Researcher: The target is a response regulator transcription factor from Flavobacteriaceae, possibly a single domain of it: MKHSVVIVDDHVIFSQALTSLINTFENFEVIYTCKNGIDLMDKLKFEKNIPDVILMDTNMPQMNGFESMKWISNNHPDLKVLALSLEESEYAIIKMLKAGAKGYLLKDIEKTELETALNELINSGFYHSSNVTKVLIKSVMNEEPEINLKDNEIKFMQLACSEMTYKEIADTMCLSPKTIDGYRDTLFEKLNVKNRTGLVIYAIKNKFFAV

The starting minibinder is: SRRERLMRRAKKEARKIERRLLKELGENFDSRKAGQQVVAVTMAFIREVLRAFPELTEDMLFVIAQEFREALARLMEKLLKEAAEEEKRRKRRQ

In silico complex, binder last:
């Protein structure tokens, strides 16, 4: 028995071409297409319309692919969705995968790669392409370094958001002036700020101190 | 060479990271969240490897991460088959 596929894409010619292509595959058939996420939601209200696989465009009018993916994850968490896109947008790929998509394909995909992706999705539950791996590596490499602040460093920074002198802060924390100088110097280095004004701005921006 | 020594060290550490992360995934697997869990564990793997070896280039990370991807794929196939069998067993009881 063939696995059912649904295509969600607002480009009629692309949907028709993809339908024709998938219907040449021995184990797959397209049962219907949708032009947007709203159309898909209406179809999925009925159990008879629930497919084995959804190929879903990431960029659609009215209800985009990300919003559609979130709805599917909440209402049909077992549905297997492959996201489709024209380009390797790091942001879009990560958003769709984090929302629950089971893989990601470029729309210029070759016939054999599409059939491989569908088979792998059915057999393994996720399409593990090298493109996804590359996107995830780039995402991690572009993350800002994690800054680890100790409890006393946080307390010092919060007190520094006042009119108190460093001596008054030291007295408040029951610490020596030299210890407070150490916290200041460490925070200036850790947070890449040059002075107390920069430290205060950092604290407010990052919600260590409420104004 | 220096590049080869770095890759050997990184792969050794990466295998330790892989074993721990995949064990945690197996213990916390939820078939409804399989996609999210794959992304989260893969990013955690890459983060830990890069944190341990910040000098790794993108190409070097790709080689290491491909080995992780293959191991993850095998684990995911096993876990999803087990979830499907558990669902069949539950339906037969009811």
């Amino acid at each position: 028995m063939k696995h059912s596929v649904v295509i969600v894409d607002d480009h009629v010619i692309f949907s028709q071409a993809l339908t024709s292509l998938i219907n040449t595959f021995e184990n797959f058939e397209v049962i219907y297409t949708c032009k947007n996420g709203i159309d898909l939601m209406d179809k999925l209200k009925f159990e008879k319309n629930i497919p084995d696989v959804i190929l879903m465009d990431t960029n659609m009018p009215q209800m985009n692919g990300f919003e559609s993916m979130k709805w599917i994850s909440n209402n049909h968490p077992d549905l297997k969705v492959l996201a489709l896109s024209l380009e390797e947008s790091e942001y879009a790929i990560i958003k769709m995968l984090k929302a629950g998509a089971k893989g990601y394909l470029l729309k210029d995909i070759e016939k054999t790669e599409l059939e491989t992706a569908l088979n792998e999705l059915i057999n393994s539950g996720f399409y593990h392409s090298s493109n996804v791996t590359k996107v995830l590596i780039k995402s991690v490499m572009n993350e800002e370094p994690e800054i680890n602040l100790k409890d006393n460093e946080i307390k010092f920074m919060q007190l520094a958001c006042s009119e108190m002198t460093y001596k008054e802060i030291a007295d408040t924390m029951c610490l020596s002036p030299k210890t407070i100088d150490g916290y200041r110097d460490t925070l200036f280095e850790k947070l890449n700020v040059k002075n107390r004004t920069g430290l205060v701005i950092y604290a407010i921006k990052n919600k260590f101190f409420a104004v | 060479s220096r590049r080869e020594r770095l890759m050997r060290r990184a792969k050794k550490e990466a295998r330790k990271i892989e074993r721990r992360l995949l064990k945690e995934l197996g213990e916390n697997f939820d078939s409804r969240k399989a996609g999210q869990q794959v992304v989260a564990v893969t990013m955690a793997f890459i983060r830990e490897v890069l944190r341990a070896f910040p000098e790794l280039t993108e190409d070097m990370l790709f080689v290491i991460a491909q080995e992780f991807r293959e191991a993850l794929a095998r684990l995911m196939e096993k876990l999803l088959k087990e979830a499907a069998e558990e669902e069949k067993r539950r339906k037969r009881r009811q």

Modeller: Every structure and binding outcome discussed here is computed rather than measured.

Researcher: How would binding shift if the binder took on I to L at position 46?

Modeller: It is not predicted to shift. From the binder's second helix, either side chain rests against target L136, I137 and V140. This hydrophobic patch seems to accept both shapes. The starting design remains the template.

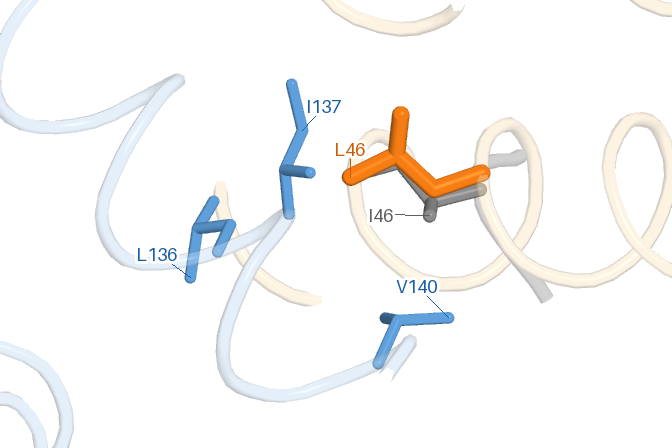
I to L at position 46, with the old side chain gray, the new one orange, and target L136, I137 and V140 blue. In every panel, a dashed line is a polar contact in that particular model; the text goes by what most predictions agree on, which may be fewer bonds.

Researcher: Suppose G to W at position 35 were present. Would this be a poorer binder?

Modeller: Yes, a poorer one in the predictions. This second-helix glycine only grazes target A101, K102 and F126. Tryptophan presses against those, reaches L97 and H128, and hydrogen-bonds to the A101 backbone, but binder Q36 loses target G100. Despite the new contacts, its bulk may disturb a close fit, so glycine stays.

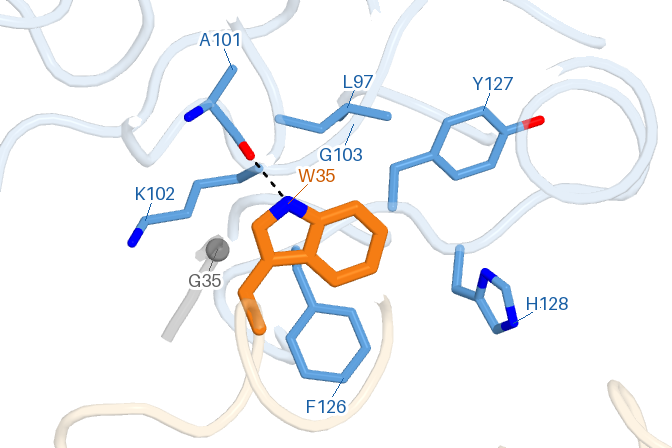
G to W at position 35, with target L97, A101, K102, F126 and H128.

Researcher: Is the variant with L to Y at position 72 better, worse or a tie?

Modeller: A predicted tie. On the binder's third helix, leucine brushes target H128, while tyrosine brushes F126. Neither engages firmly, and the template keeps leucine.

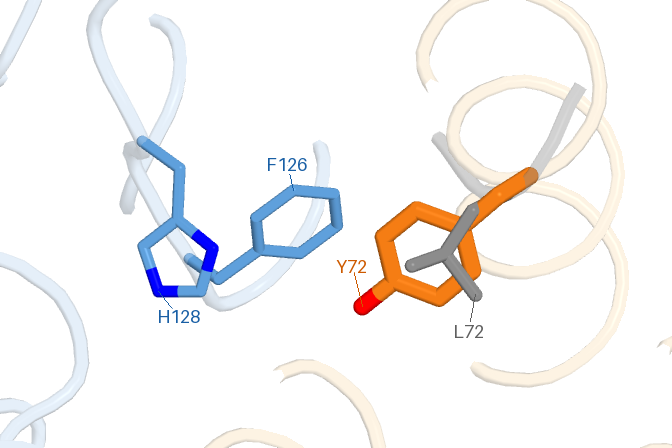
L to Y at position 72, with target F126 and H128.

Researcher: Would E to F at position 58 help or hurt the interaction?

Modeller: Neither, as modelled. The third-helix glutamate already lies against target K138 and M141. Phenylalanine adds K134 and I137, while binder V38 loses target H128. Covering more surface here brings no net gain, so the mutation is dropped.

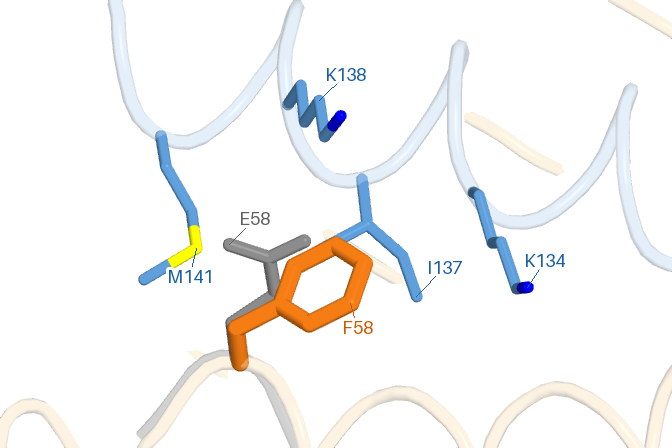
E to F at position 58, with target K134, I137, K138 and M141.

Researcher: How would binding respond to A to S at position 73?

Modeller: No change is expected. Neither residue makes steady target contact from this third-helix site, so the hydroxyl finds no partner there. Binder E77 picks up target S124, but the template stands.

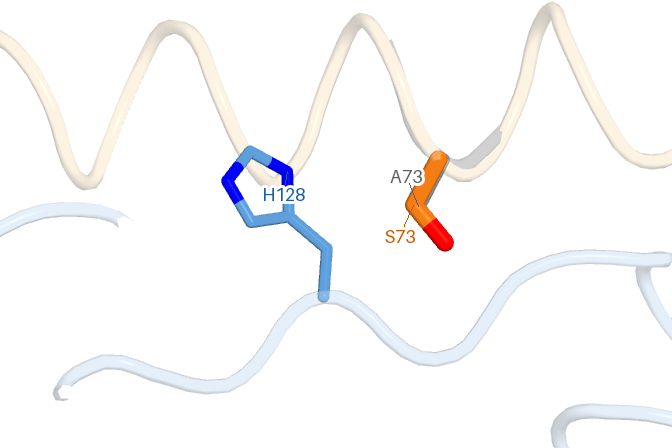
A to S at position 73, with target H128.

Researcher: With R to K at position 69, would the binder be poorer?

Modeller: No, it is predicted to be about as good. Both long, positive side chains extend from the third helix to lie against target H128 and hydrogen-bond to its backbone. Binder E77 gains target N123, and binder V38 loses target H128. Lysine is not adopted.

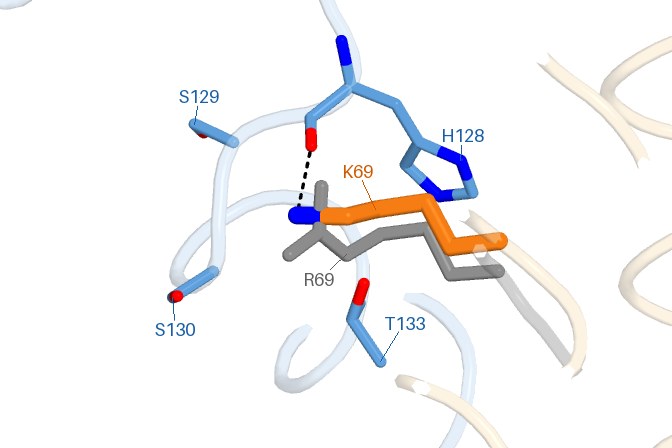
R to K at position 69, with target H128, S129, S130 and T133.

Researcher: Better, worse or tie for L to F at position 56?

Modeller: A computed tie. This binder loop residue only skims target M141, even with the larger ring. Binder Q36 gains a hydrogen bond to the backbone of target K98, without evident benefit. The template is unchanged.

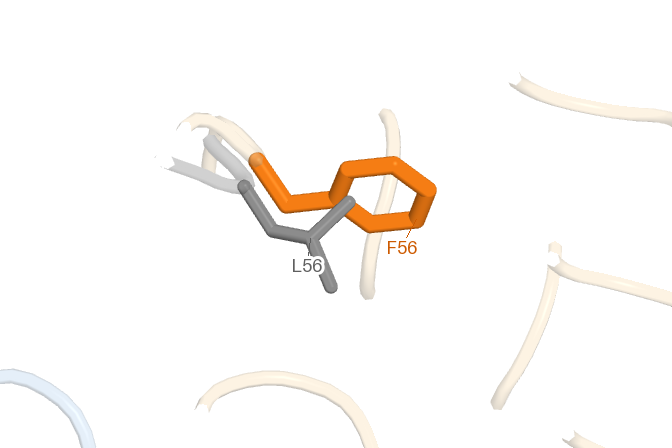
L to F at position 56, with no target residue near enough to draw.

Researcher: Does F to W at position 62 help or hurt?

Modeller: Neither, according to the predictions. Either ring spreads from the third helix across target S130, T133, K134 and I137, suggesting that both supply the broad face this site suits. Binder E77 gains target S124 as binder Q36 loses target G100. Phenylalanine stays.

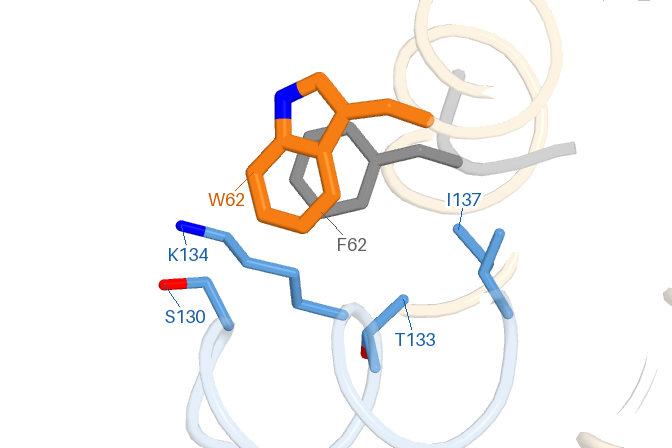
F to W at position 62, with target S130, T133, K134 and I137.

Researcher: How would L to I at position 72 shift binding?

Modeller: Predicted binding holds level. Like leucine, isoleucine has only glancing contact with target H128, so moving the branch alters little. The template stands.

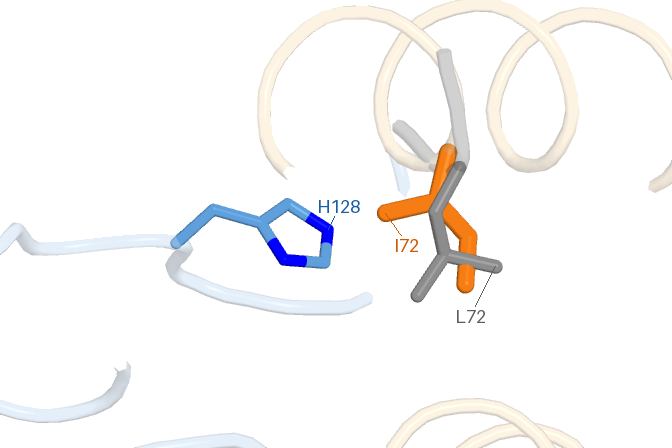
L to I at position 72, with target H128.

Researcher: Suppose the binder carried G to D at position 35. Would it be poorer?

Modeller: Yes, far poorer as modelled. Where glycine hardly meets the target, aspartate contacts G100, K102 and F126 and forms a salt bridge with K102. Binder Q36 again loses target G100. Since tryptophan also fares worse, the likely lesson is that any side chain crowds this spot, and partly burying a charge may add to the cost. Glycine is kept.

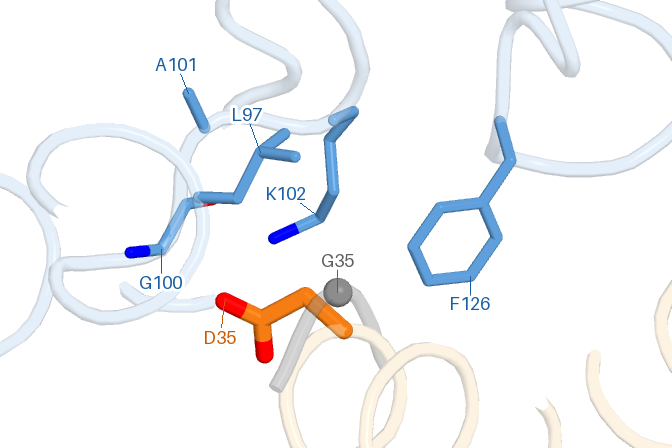
G to D at position 35, with target G100, K102 and F126.

Researcher: How would you tag R to Q at position 51: better, worse or tie?

Modeller: A tie in the predictions. Neither side chain holds a target contact from this second-helix position, so its charge appears dispensable. Binder V38 loses target H128, and the mutation is set aside.

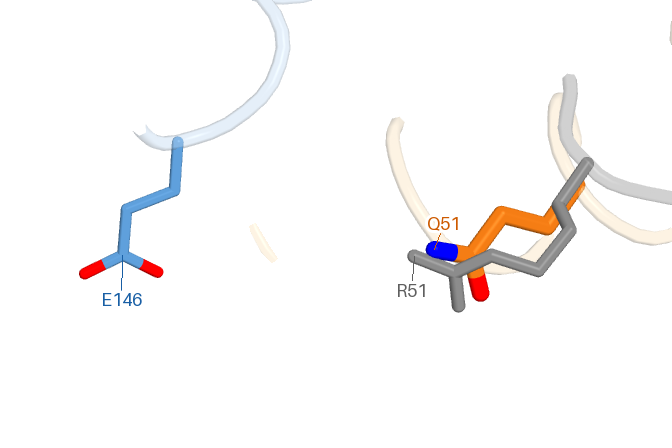
R to Q at position 51, with target E146.

Researcher: Would V to I at position 39 help or hurt?

Modeller: Neither is expected. Valine, on the second helix, sits against target L97, and isoleucine also reaches L136. That small hydrophobic extension seems too little to matter, and the template is unchanged.

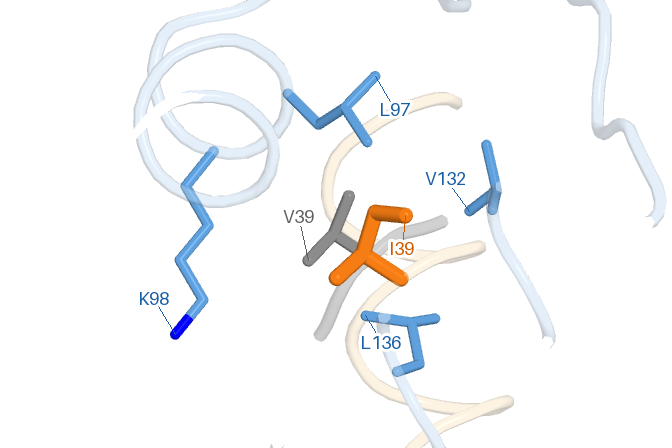
V to I at position 39, with target L97, K98, V132 and L136.

Researcher: What happens to binding with M to I at position 76?

Modeller: It is predicted to stay much the same. The third-helix methionine grazes target S124, and isoleucine just as lightly meets S124 and H128. Binder Q36 trades contact with target G100 for a hydrogen bond to the K98 backbone. Methionine stays.

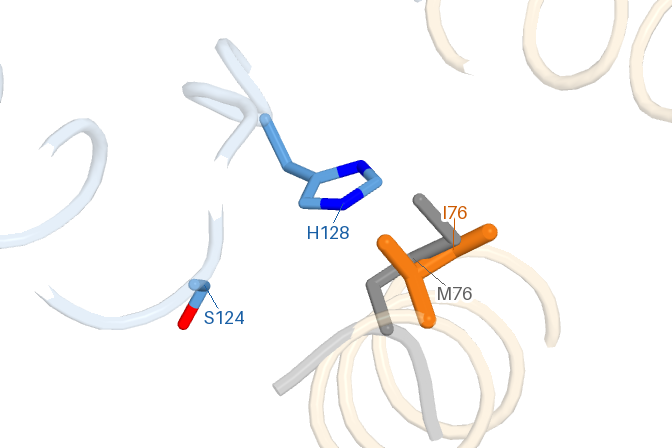
M to I at position 76, with target S124 and H128.

Researcher: Suppose R to N at position 69 were present. Would the binder be poorer?

Modeller: No, it is predicted to be better. Asparagine gives up arginine's contact and backbone hydrogen bond with target H128 and bonds to target T133 instead. Binder L72 and A73 now meet target F126, and binder M76 meets target S124, though binder V38 loses target H128. Since the long lysine only ties, a shorter, neutral side chain may let the third helix settle closer. This variant becomes the template.

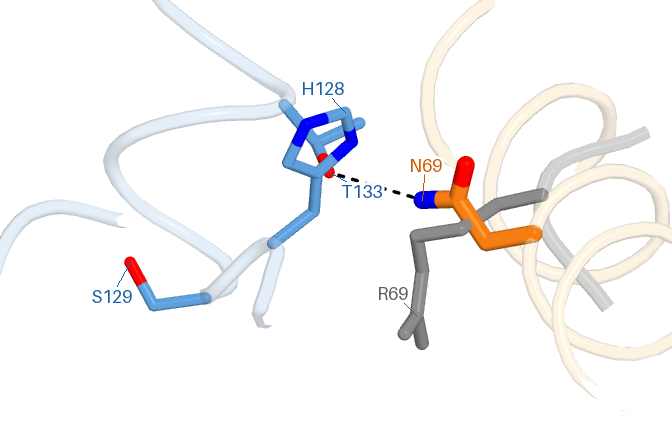
R to N at position 69, with target H128, S129 and T133.

Researcher: Against that template, is L to F at position 61 better, worse or a tie?

Modeller: Far worse, by prediction. The third-helix leucine fits against target I137 and M141, whereas phenylalanine keeps only I137. Target T133 also loses its contact with binder F62 and its hydrogen bond with binder Q66. New contacts from binder Q36 and V39 to target I94, L97 and K98 do not compensate. The rigid ring may tilt the binder out of place, so leucine stays.

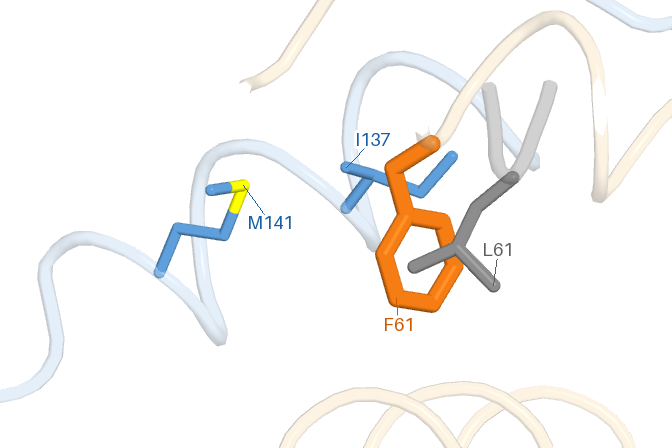
L to F at position 61, with target I137 and M141.

Researcher: Would F to N at position 62 help or hurt?

Modeller: It is expected to hurt. The ring's broad contact with target S130, T133, K134 and I137 shrinks to a light touch on K134 and I137. Binder R32, Q36 and L50 lose target P77, G100 and M141 respectively, despite gains at target K98 and T133. With tryptophan tolerated earlier, a large nonpolar face seems to be what counts. Phenylalanine is kept.

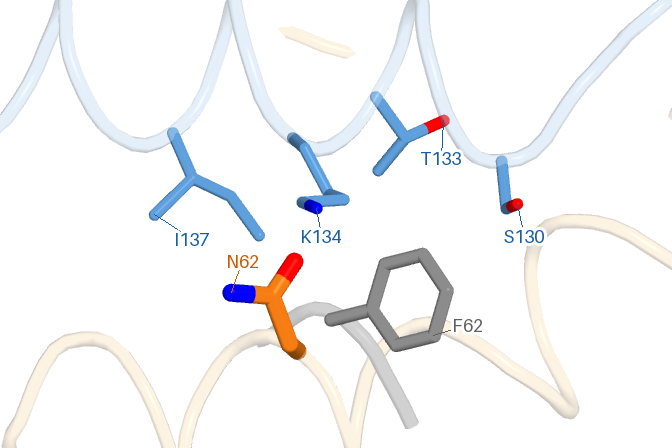
F to N at position 62, with target S130, T133, K134 and I137.

Researcher: How would binding shift with V to Y at position 39?

Modeller: It is predicted to strengthen. Valine meets only target L97, while tyrosine spans I94, L97, K98 and L136, and binder T42 gains target H128. The ring plausibly covers nonpolar surface beyond the reach of valine or isoleucine. This mutation joins the template.

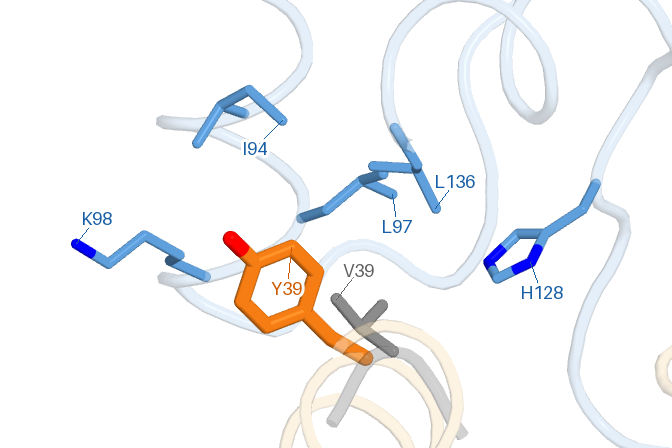
V to Y at position 39, with target I94, L97, K98, H128 and L136.

Researcher: Which design comes out best overall?

Modeller: The one combining R to N at position 69 with V to Y at position 39. It is predicted to be far better than the start, with a confidently modelled interface. Its sequence is: SRRERLMRRAKKEARKIERRLLKELGENFDSRKAGQQVYAVTMAFIREVLRAFPELTEDMLFVIAQEFNEALARLMEKLLKEAAEEEKRRKRRQ

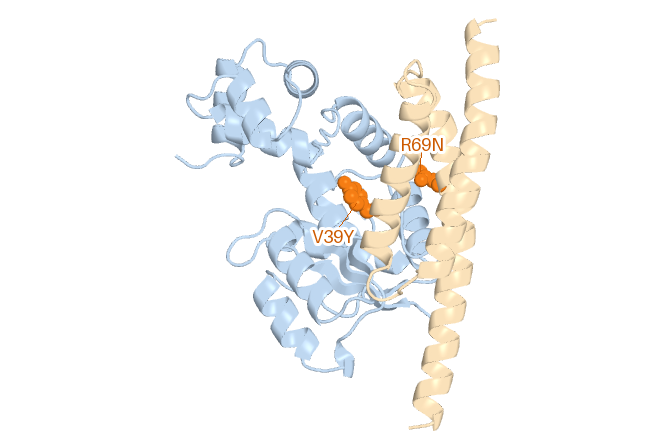
The final complex, with the target pale blue, the binder pale orange and the side chains that differ from the start as orange spheres.

Researcher: What does this target want from a binder?

Modeller: The predictions favor a largely hydrophobic face on the second and third helices. Binder M43, I46, L50 and L61 cover target L136, I137, V140 and M141, flanked by a salt bridge from binder R47 to target E143. Binder V38, L72, A73 and M76 gather around target F126.

They also favor tyrosine at binder position 39, a large aromatic at 62, and a short hydrogen-bonding asparagine at 69, facing target T133. They argue against adding bulk or charge at binder G35, putting phenylalanine at 61, or placing a small polar residue at 62.